# Reading the interface between a minibinder and KstR2

The target is KstR2, a helix-turn-helix transcriptional repressor from Urinicoccus, though the sequence used may cover only one domain. The site is a largely helical surface, with a short loop among the helices.

Target sequence: MRKRITSRQEILENCQDLVSEKGLNALDIRTVAAACHVSVGSIYNHFESKDDLVYGVLNHAWGKIFDLADSSQDKPTSFLDYLEWLFSSLAQKKAEGAEFFNLYSLGLAYKNPQLGRDLFARHTGPLKEELKKAWEEDGKFGKFYEKKESDKKIDFLFTSLIGALLTESISKEDFMALASKYIEIVQ

Starting design: MTEDKKEALEIVDEVVELANRDSTKEEVDKLIDRIEDFADKDIGEDVYLVLYLAAQLLYFYIMFMGMPRSQRLKDRVKKIQKKIEEKVEEQS

A model of the two together, with the target as the first chain:
């Protein structure tokens, strides 16, 4: 007997599978209801429209990709060590499931690029705050911390890290060498 | 701070600035021109490496984050990254 899927989270997880197999256009209410073995009405209990469903799927997927801060108990004390740890952690998320990065890319392919930028900012904000804290508390760099200027530098380094991972264009080692040179210049 | 380091940081700021709004292909072309012109100068290895990272970020924005999608612009950025790699190797 097939399991009836009625929770919002279970629906979203099934939608991620559906998108991975058939693309974002598979996210219509009728198709999702069939995949979840529930009525169309049950889907509408959780989502007002196809657009709301797509937003929920992207939000859920990006939340899973960037939910690293809660799992860390002992953080590196050096900013560069923390940056490298972050690269490794996100690279592992990428290696564990190509669907995470497919769903990330689908957010940019959706008709509203500003929505993609807003979701990215929402889910990456906590990681950026942890990077700011690591910079501020670093014994070597912390004395140069100025909130407004440091925020720009953190935004540049963090987004460059994400870009390196998504484009697969440079290795962790090369990224860390480049980041180190950037930091030397801005001090 | 040297003038070359200052210029590299201004280029980084411009990449970030254009990424935070709906930039045009013309604006992206001009930024690429600025990066290319600067890369042709005799600048230090550490400045070249920062410029490489700026170009990598620009490539990411063209690919994923709502800068104008254009194969021509992507190709221009990759060519500049290769030029920067060659410049760094010449100084080794």
């Amino acid at each position: 007997m097939r399991k009836r899927i009625t929770s919002r989270q279970e629906i979203l997880e099934n939608c991620q599978d559906l998108v991975s197999e058939k693309g974002l256009n598979a996210l219509d209410i009728r198709t999702v209801a069939a995949a979840c073995h529930v009525s169309v009405g049950s889907i509408y209990n959780h989502f007002e429209s196809k657009d709301d469903l797509v937003y929920g799927v992207l939000n859920h997927a990006w939340g899973k990709i960037f939910d690293l801060a809660d799992s860390s108990q002992d953080k590196p004390t050096s900013f560069l060590d923390y940056l490298e740890w972050l690269f490794s952690s996100l690279a592992q998320k990428k290696a564990e499931g190509a669907e995470f990065f497919n769903l990330y890319s689908l957010g940019l392919a959706y008709k509203n690029p500003q929505l993609g930028r807003d979701l990215f900012a929402r889910h990456t904000g906590p990681l950026k705050e942890e990077l700011k804290k690591a910079w501020e508390e670093d014994g070597k760099f912390g004395k140069f911390y100025e909130k407004k200027e440091s925020d720009k530098k953190i935004d540049f380094l963090f987004t460059s890290l994400i870009g390196a991972l998504l484009t697969e264009s440079i290795s962790k080692e090369d990224f860390m060498a480049l980041a180190s040179k950037y930091i030397e210049i801005v001090q | 701070m040297t003038e070359d380091k200052k210029e590299a940081l201004e280029i980084v700021d411009e990449v970030v600035e254009l990424a935070n709004r709906d930039s045009t292909k013309e604006e992206v072309d001009k930024l690429i021109d600025r990066i290319e012109d600067f890369a042709d100068k005799d600048i230090g290895e550490d400045v070249y490496l920062v410029l490489y990272l700026a170009a990598q970020l620009l490539y990411f924005y063209i690919m994923f984050m709502g800068m104008p999608r254009s194969q021509r612009l992507k190709d221009r950025v990759k060519k500049i990254q290769k030029k920067i790699e060659e410049k760094v190797e010449e100084q080794s």

The binder has 92 residues, so any residue numbered above 100 is the target's, and all mutations are the binder's. Its third helix lies across the site, while its first meets target Phe156, Tyr182 and Ile185.

Every structure and outcome here is computed, with no laboratory measurement behind it. Each variant is made from the current lead, initially the starting design, and compared with it.

## The ends of the contact surface

L9A+F64M performs about the same in silico, and the starting design stays. Binder Leu9 rests against target Tyr182, Ile185 and Val186, whereas the smaller alanine only grazes Val186. Met64 keeps phenylalanine's contact with Leu166 and trades Thr167 for Tyr104.

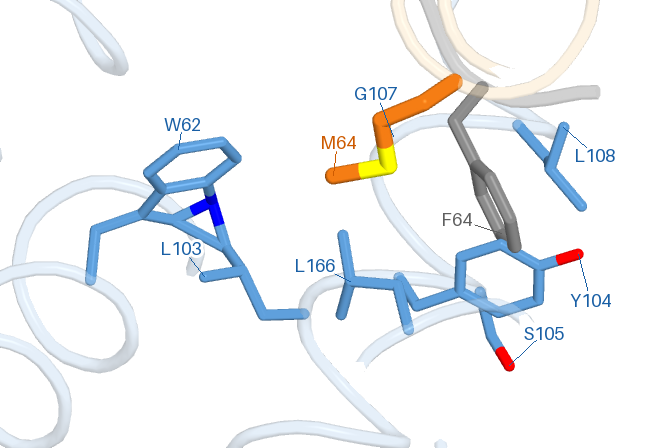
F64M near target Tyr104 and Leu166, with the old side chain gray, the new one orange and target residues blue, as in all close-ups. In every panel, a dashed line is a polar contact in that particular model; the text counts only contacts that most of the models share.

F64Y+M67H outperforms the starting design in silico and becomes the current lead. Binder Tyr64 retains Thr167, reaches Tyr104 and Ser105, and hydrogen bonds to the backbone of target Leu166. Position 67 makes no lasting contact as methionine or histidine. Tyrosine's added hydroxyl is the likelier explanation, though the mutations are not tested separately.

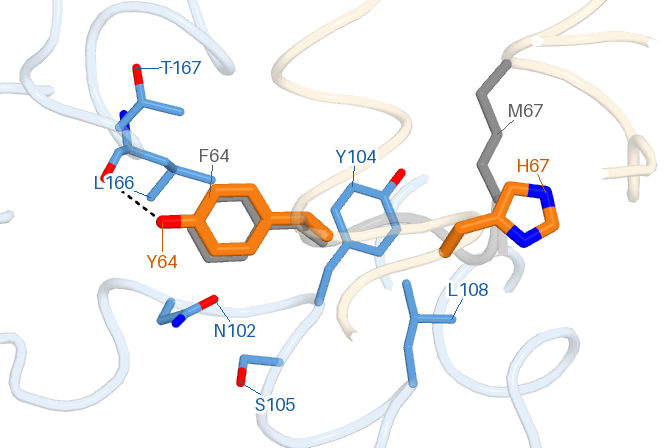
F64Y+M67H with target Tyr104, Ser105, Leu166 and Thr167.

## The middle of the third helix

L53F+A54Q is strongly disfavored by the calculation. Binder Leu53 sits among target Phe156, Ser160, Phe175 and Leu178, and Ala54 just brushes Phe156. Both replacements are larger and may crowd this patch, but the complex is not predicted reliably enough to read new contacts.

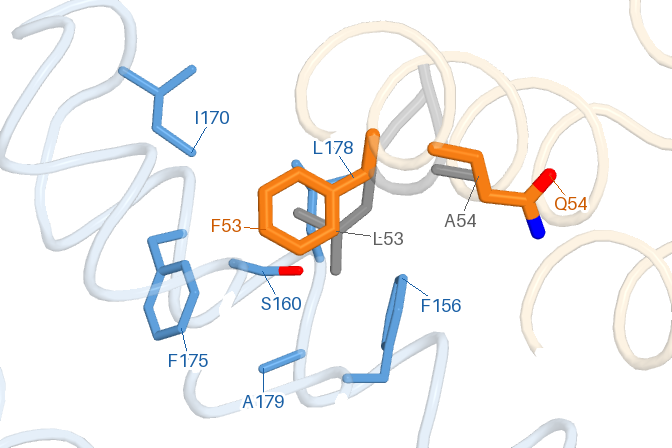
L53F+A54Q with target Phe156, Ser160, Phe175 and Leu178.

A54D+Q56L underperforms badly in silico, with no dependable binding arrangement. Leucine cannot make the hydrogen bonds from binder Gln56 to target Thr167 and Ser169, and Asp54 would put a charge near the Phe156 ring. Burying a charge is generally costly, but either mutation could be responsible.

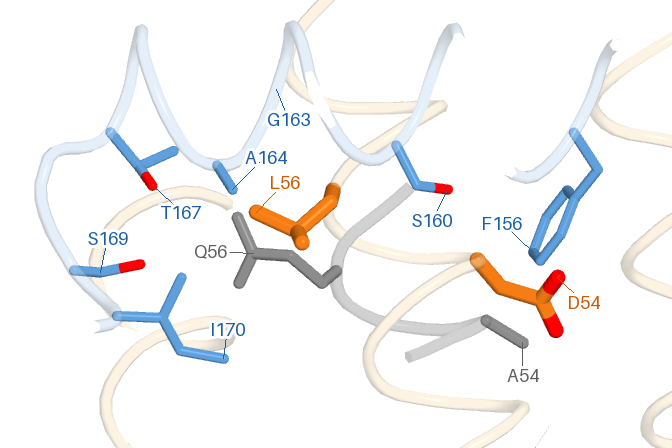
A54D+Q56L with target Phe156, Thr167 and Ser169.

The pair L53K+F60V is heavily disfavored by the calculation, and the binder's placement is again uncertain. Lysine would bring a charge into the mostly nonpolar surroundings of Leu53. Valine probably cannot cover the surface that binder Phe60 spans, including target Thr159, Gly163, Leu166 and Thr167.

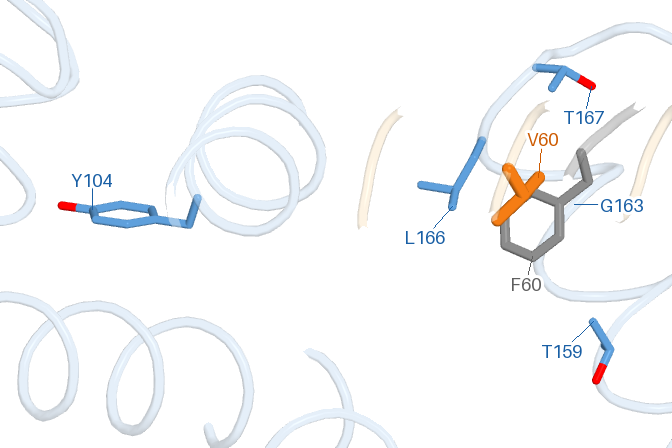
F60V with target Thr159, Gly163, Leu166 and Thr167.

## Along the third helix toward Phe120

Q56D+M65F is favored by the calculation and becomes the current lead, with Tyr64 and His67 carried forward. Binder Asp56 keeps the hydrogen bond to target Ser169, gives up the one to Thr167 and touches Ile170. Where Met65 lay against Tyr104 and Leu108, Phe65 meets Gly116, Arg117 and Phe120. Binder Phe60 also reaches Phe120, and Ala54 settles against Phe156. Aromatic packing around Phe120 plausibly helps, although the credit belongs to the pair.

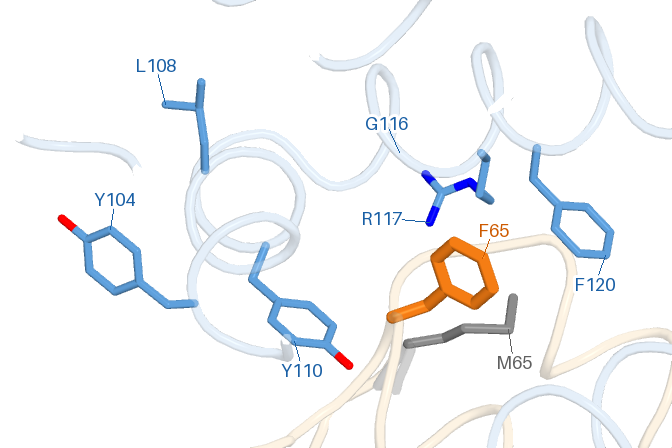
M65F with target Tyr104, Leu108, Gly116, Arg117 and Phe120.

In silico, L53I+F65Y underperforms the current lead by a wide margin. Binder Ile53 keeps leucine's partners, so its contacts explain little. Tyr65 hydrogen bonds to target Tyr104 and touches Leu108 and Arg117, but leaves Gly116 and Phe120. Binder Phe60 loses Phe120 too. The new hydrogen bond may not repay the lost packing, or isoleucine's branching may fit poorly.

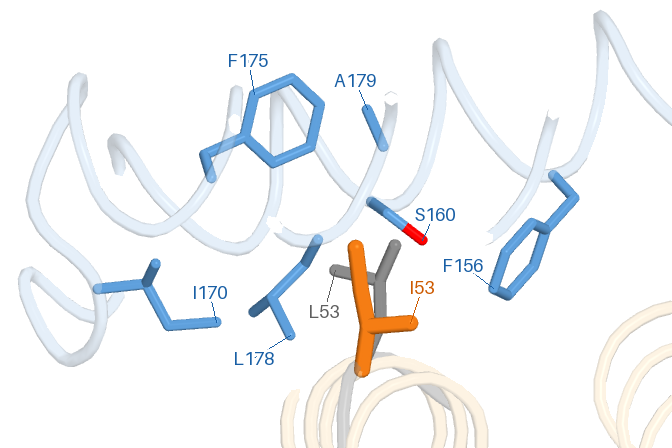
L53I with target Phe156, Ser160, Phe175 and Leu178.

## The first helix, its loop and the neighboring core

E17D+D22I leaves the prediction essentially unchanged and is not kept. Binder Asp22 forms a salt bridge with target Arg117, whereas isoleucine only skims Pro113, Gln114 and Arg117. Meanwhile Asp17 pairs with Lys152, which Glu17 did not hold, and the backbone of binder Ala19 hydrogen bonds to Arg117. These gains may offset the loss.

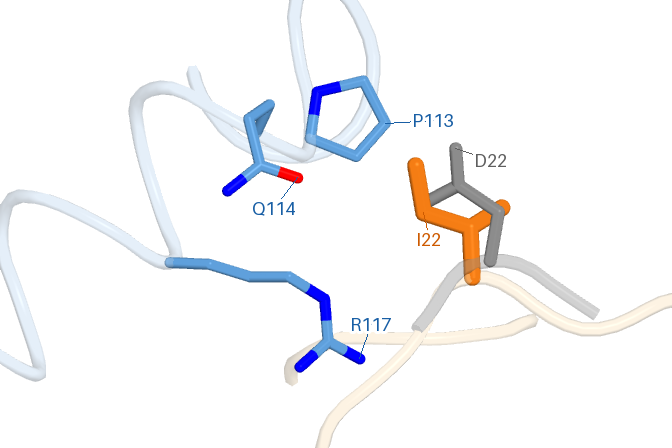
D22I with target Pro113, Gln114 and Arg117.

R21E+A54W is sharply disfavored by the calculation. Binder position 21 loses only a glancing contact with target Arg117. Trp54 touches Phe156 just as alanine does, but binder Leu49 loses Lys181 and Tyr52 loses Leu178. The large ring may displace this stretch of helix, although the charge reversal could also contribute.

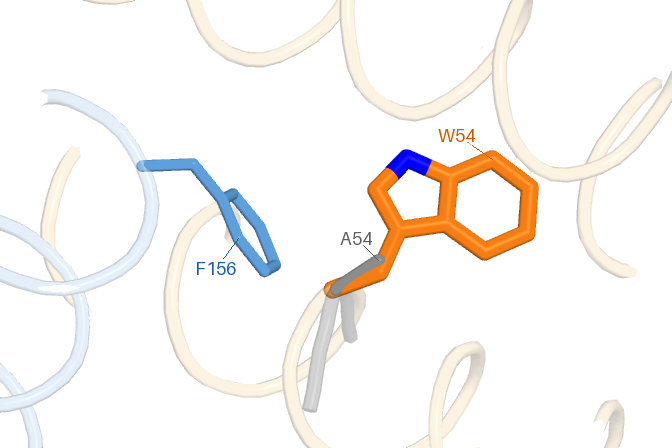
A54W beside target Phe156.

## The face against Phe156, Thr159 and Gly163

L53Y+L57Q greatly underperforms the current lead in silico. Binder Tyr53 keeps target Leu178 and touches Ile170, but leaves Phe156, Ser160 and Phe175. Gln57 retains leucine's contacts with Phe156 and Thr159, loses Ser160 and adds a hydrogen bond to the Phe156 backbone. The lost packing suggests that tyrosine does not fit the space Leu53 fills.

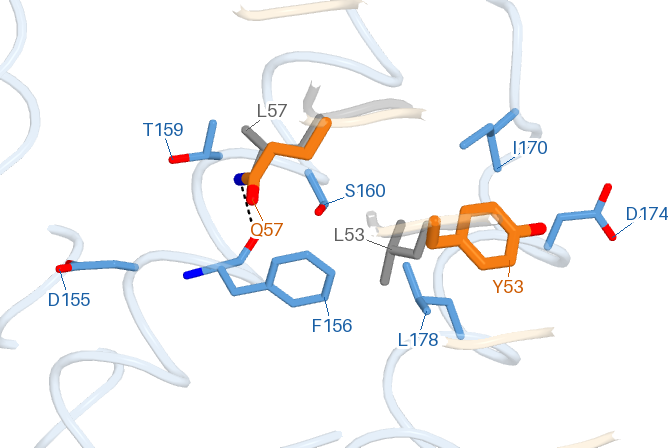
L53Y+L57Q with target Phe156, Thr159, Ser160, Ile170 and Leu178.

The combination T24D+F60M is disfavored by the calculation. Binder position 24 has no persistent target contact before or after. Met60 keeps Gly163 and Leu166 but drops Phe120, Thr159 and Thr167. Glycine has no side chain and so leaves a flat patch on a helix, which a phenyl ring probably covers better than flexible methionine.

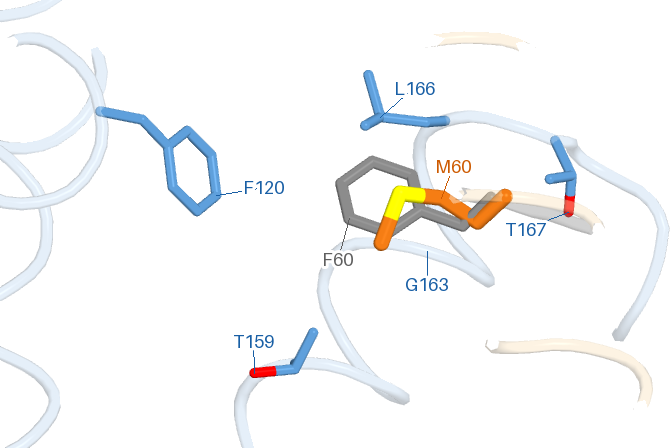
F60M with target Phe120, Thr159, Gly163, Leu166 and Thr167.

## The rim and the flanks

With N20E+K78T, the calculation shows no real preference, and the current lead stays. Binder Asn20 and Lys78 only graze target Arg117 and Ser169, respectively. Thr78 makes no steady contact, and Glu20 sits near the like-charged Asp155. Any repulsion seems mild, perhaps because water screens it.

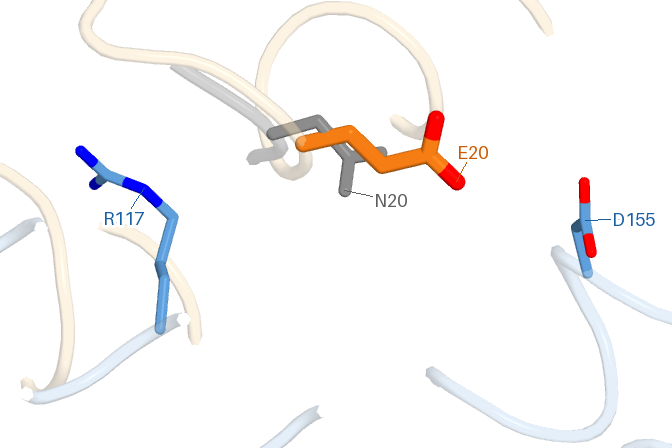
N20E with target Arg117 and Asp155.

Y52T+F65L underperforms severely in silico. Binder Thr52 still touches target Leu178, as tyrosine does. Leu65 keeps Arg117 and Phe120 and adds a backbone hydrogen bond to Arg117, but loses Gly116. Elsewhere, binder Leu53 loses Ser160, Ala54 loses Phe156, and Asp56 no longer bonds to Ser169. Shrinking both aromatic residues may loosen the whole helix.

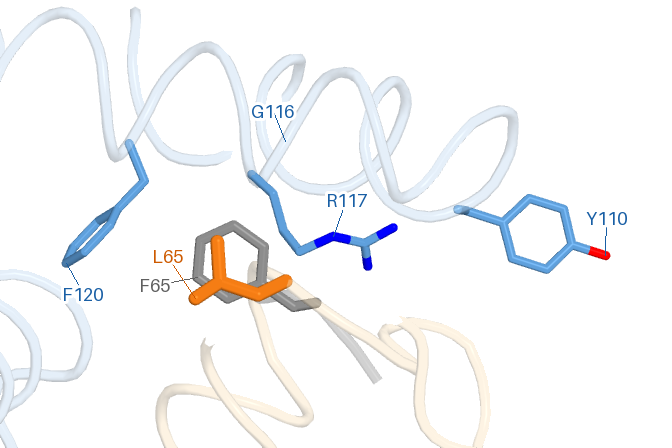
F65L with target Gly116, Arg117 and Phe120.

D56F+G66L comes out level with the current lead in silico and is not adopted. Binder Phe56 exchanges the hydrogen bond to target Ser169 for packing against Ser160, Gly163 and Ala164, while keeping Ile170. Leu66 just brushes Arg117, where glycine had no steady partner. Position 56 therefore need not be polar, which casts more suspicion on Asp54 in A54D+Q56L.

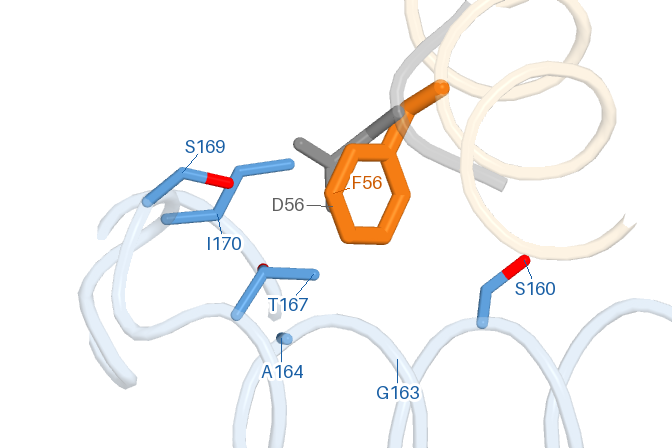
D56F with target Ser160, Gly163, Ala164, Ser169 and Ile170.

## The third helix from Tyr182 to Tyr110

L57N+P68S is neither favored nor disfavored by the calculation, so the current lead holds. Binder Leu57 packs against target Phe156, Thr159 and Ser160. Asparagine still touches Phe156, and hydrogen bonds to its backbone and to Thr159 and Ser160, which may pay for burying a polar group. Ser68 loses proline's contact with Tyr110, but binder Arg69 gains a hydrogen bond there.

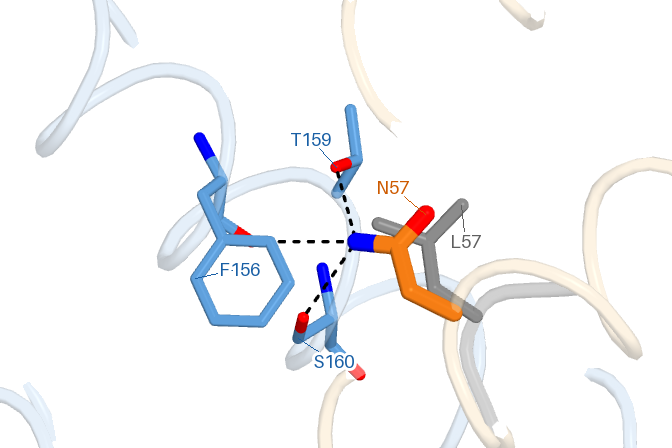
L57N with target Phe156, Thr159 and Ser160.

In silico, D22M+V50K underperforms drastically, and no trustworthy complex emerges. Methionine cannot form the salt bridge to target Arg117, but E17D+D22I tolerates that loss. The likelier cause is binder Lys50, which would place a long, charged side chain where valine nestles against Tyr182 and Ile185.

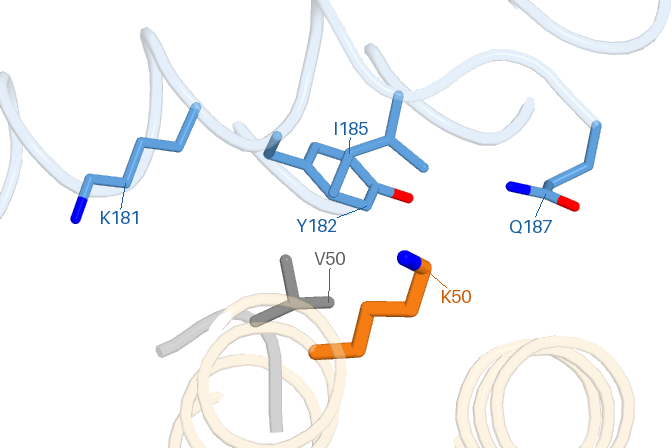
V50K with target Lys181, Tyr182 and Ile185.

L57I+F60W is disfavored by the calculation. Binder Ile57 keeps leucine's partners, while Trp60 retains target Thr159, Gly163 and Leu166 but loses Phe120 and Thr167. Binder Leu53 also parts from Phe175. Tryptophan may be too bulky to sit as phenylalanine does, though isoleucine could share the cost.

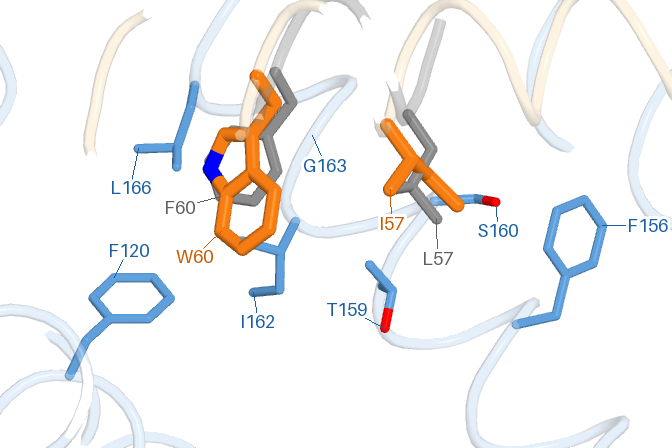
L57I+F60W with target Phe120, Phe156, Thr159, Gly163 and Leu166.

## The whole interface

The best design overall carries Q56D+F64Y+M65F+M67H. It far outperforms the starting design in silico, and its interface is predicted with confidence.

Final design: MTEDKKEALEIVDEVVELANRDSTKEEVDKLIDRIEDFADKDIGEDVYLVLYLAADLLYFYIMYFGHPRSQRLKDRVKKIQKKIEEKVEEQS

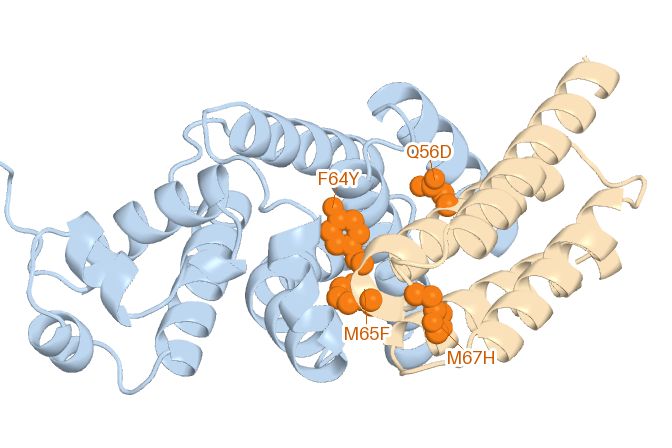
The final complex, with the target pale blue, the binder pale orange and side chains that differ from the start as orange spheres.

Since the mutations come in pairs, the lesson at any one position is an inference.

The predictions favor a largely nonpolar third helix with closely fitted side chains. Binder Val50 meets target Tyr182 and Ile185, Leu53 sits among Phe156, Phe175 and Leu178, and position 54 stays small beside Phe156. They favor phenylalanine at 60, over Gly163, and at 65, against Gly116 and Phe120. Tyrosine at 64 adds a hydrogen bond to the Leu166 backbone.

The calculation allows more freedom where contacts can be traded. Position 56 accepts aspartate bonding to Ser169 or phenylalanine packing nearby, and 57 accepts leucine or a well-bonded asparagine. The tested changes at Leu9, Asn20 and Pro68 are tolerated, and the Asp22 salt bridge appears replaceable.

The predictions argue against charge at 50, 53 or 54, extra bulk at 53 or 54, and shrinking Tyr52 and Phe65 together. Every variant that replaces Leu53, Ala54, Phe60 or Phe65 is disfavored, even when the substitution looks conservative.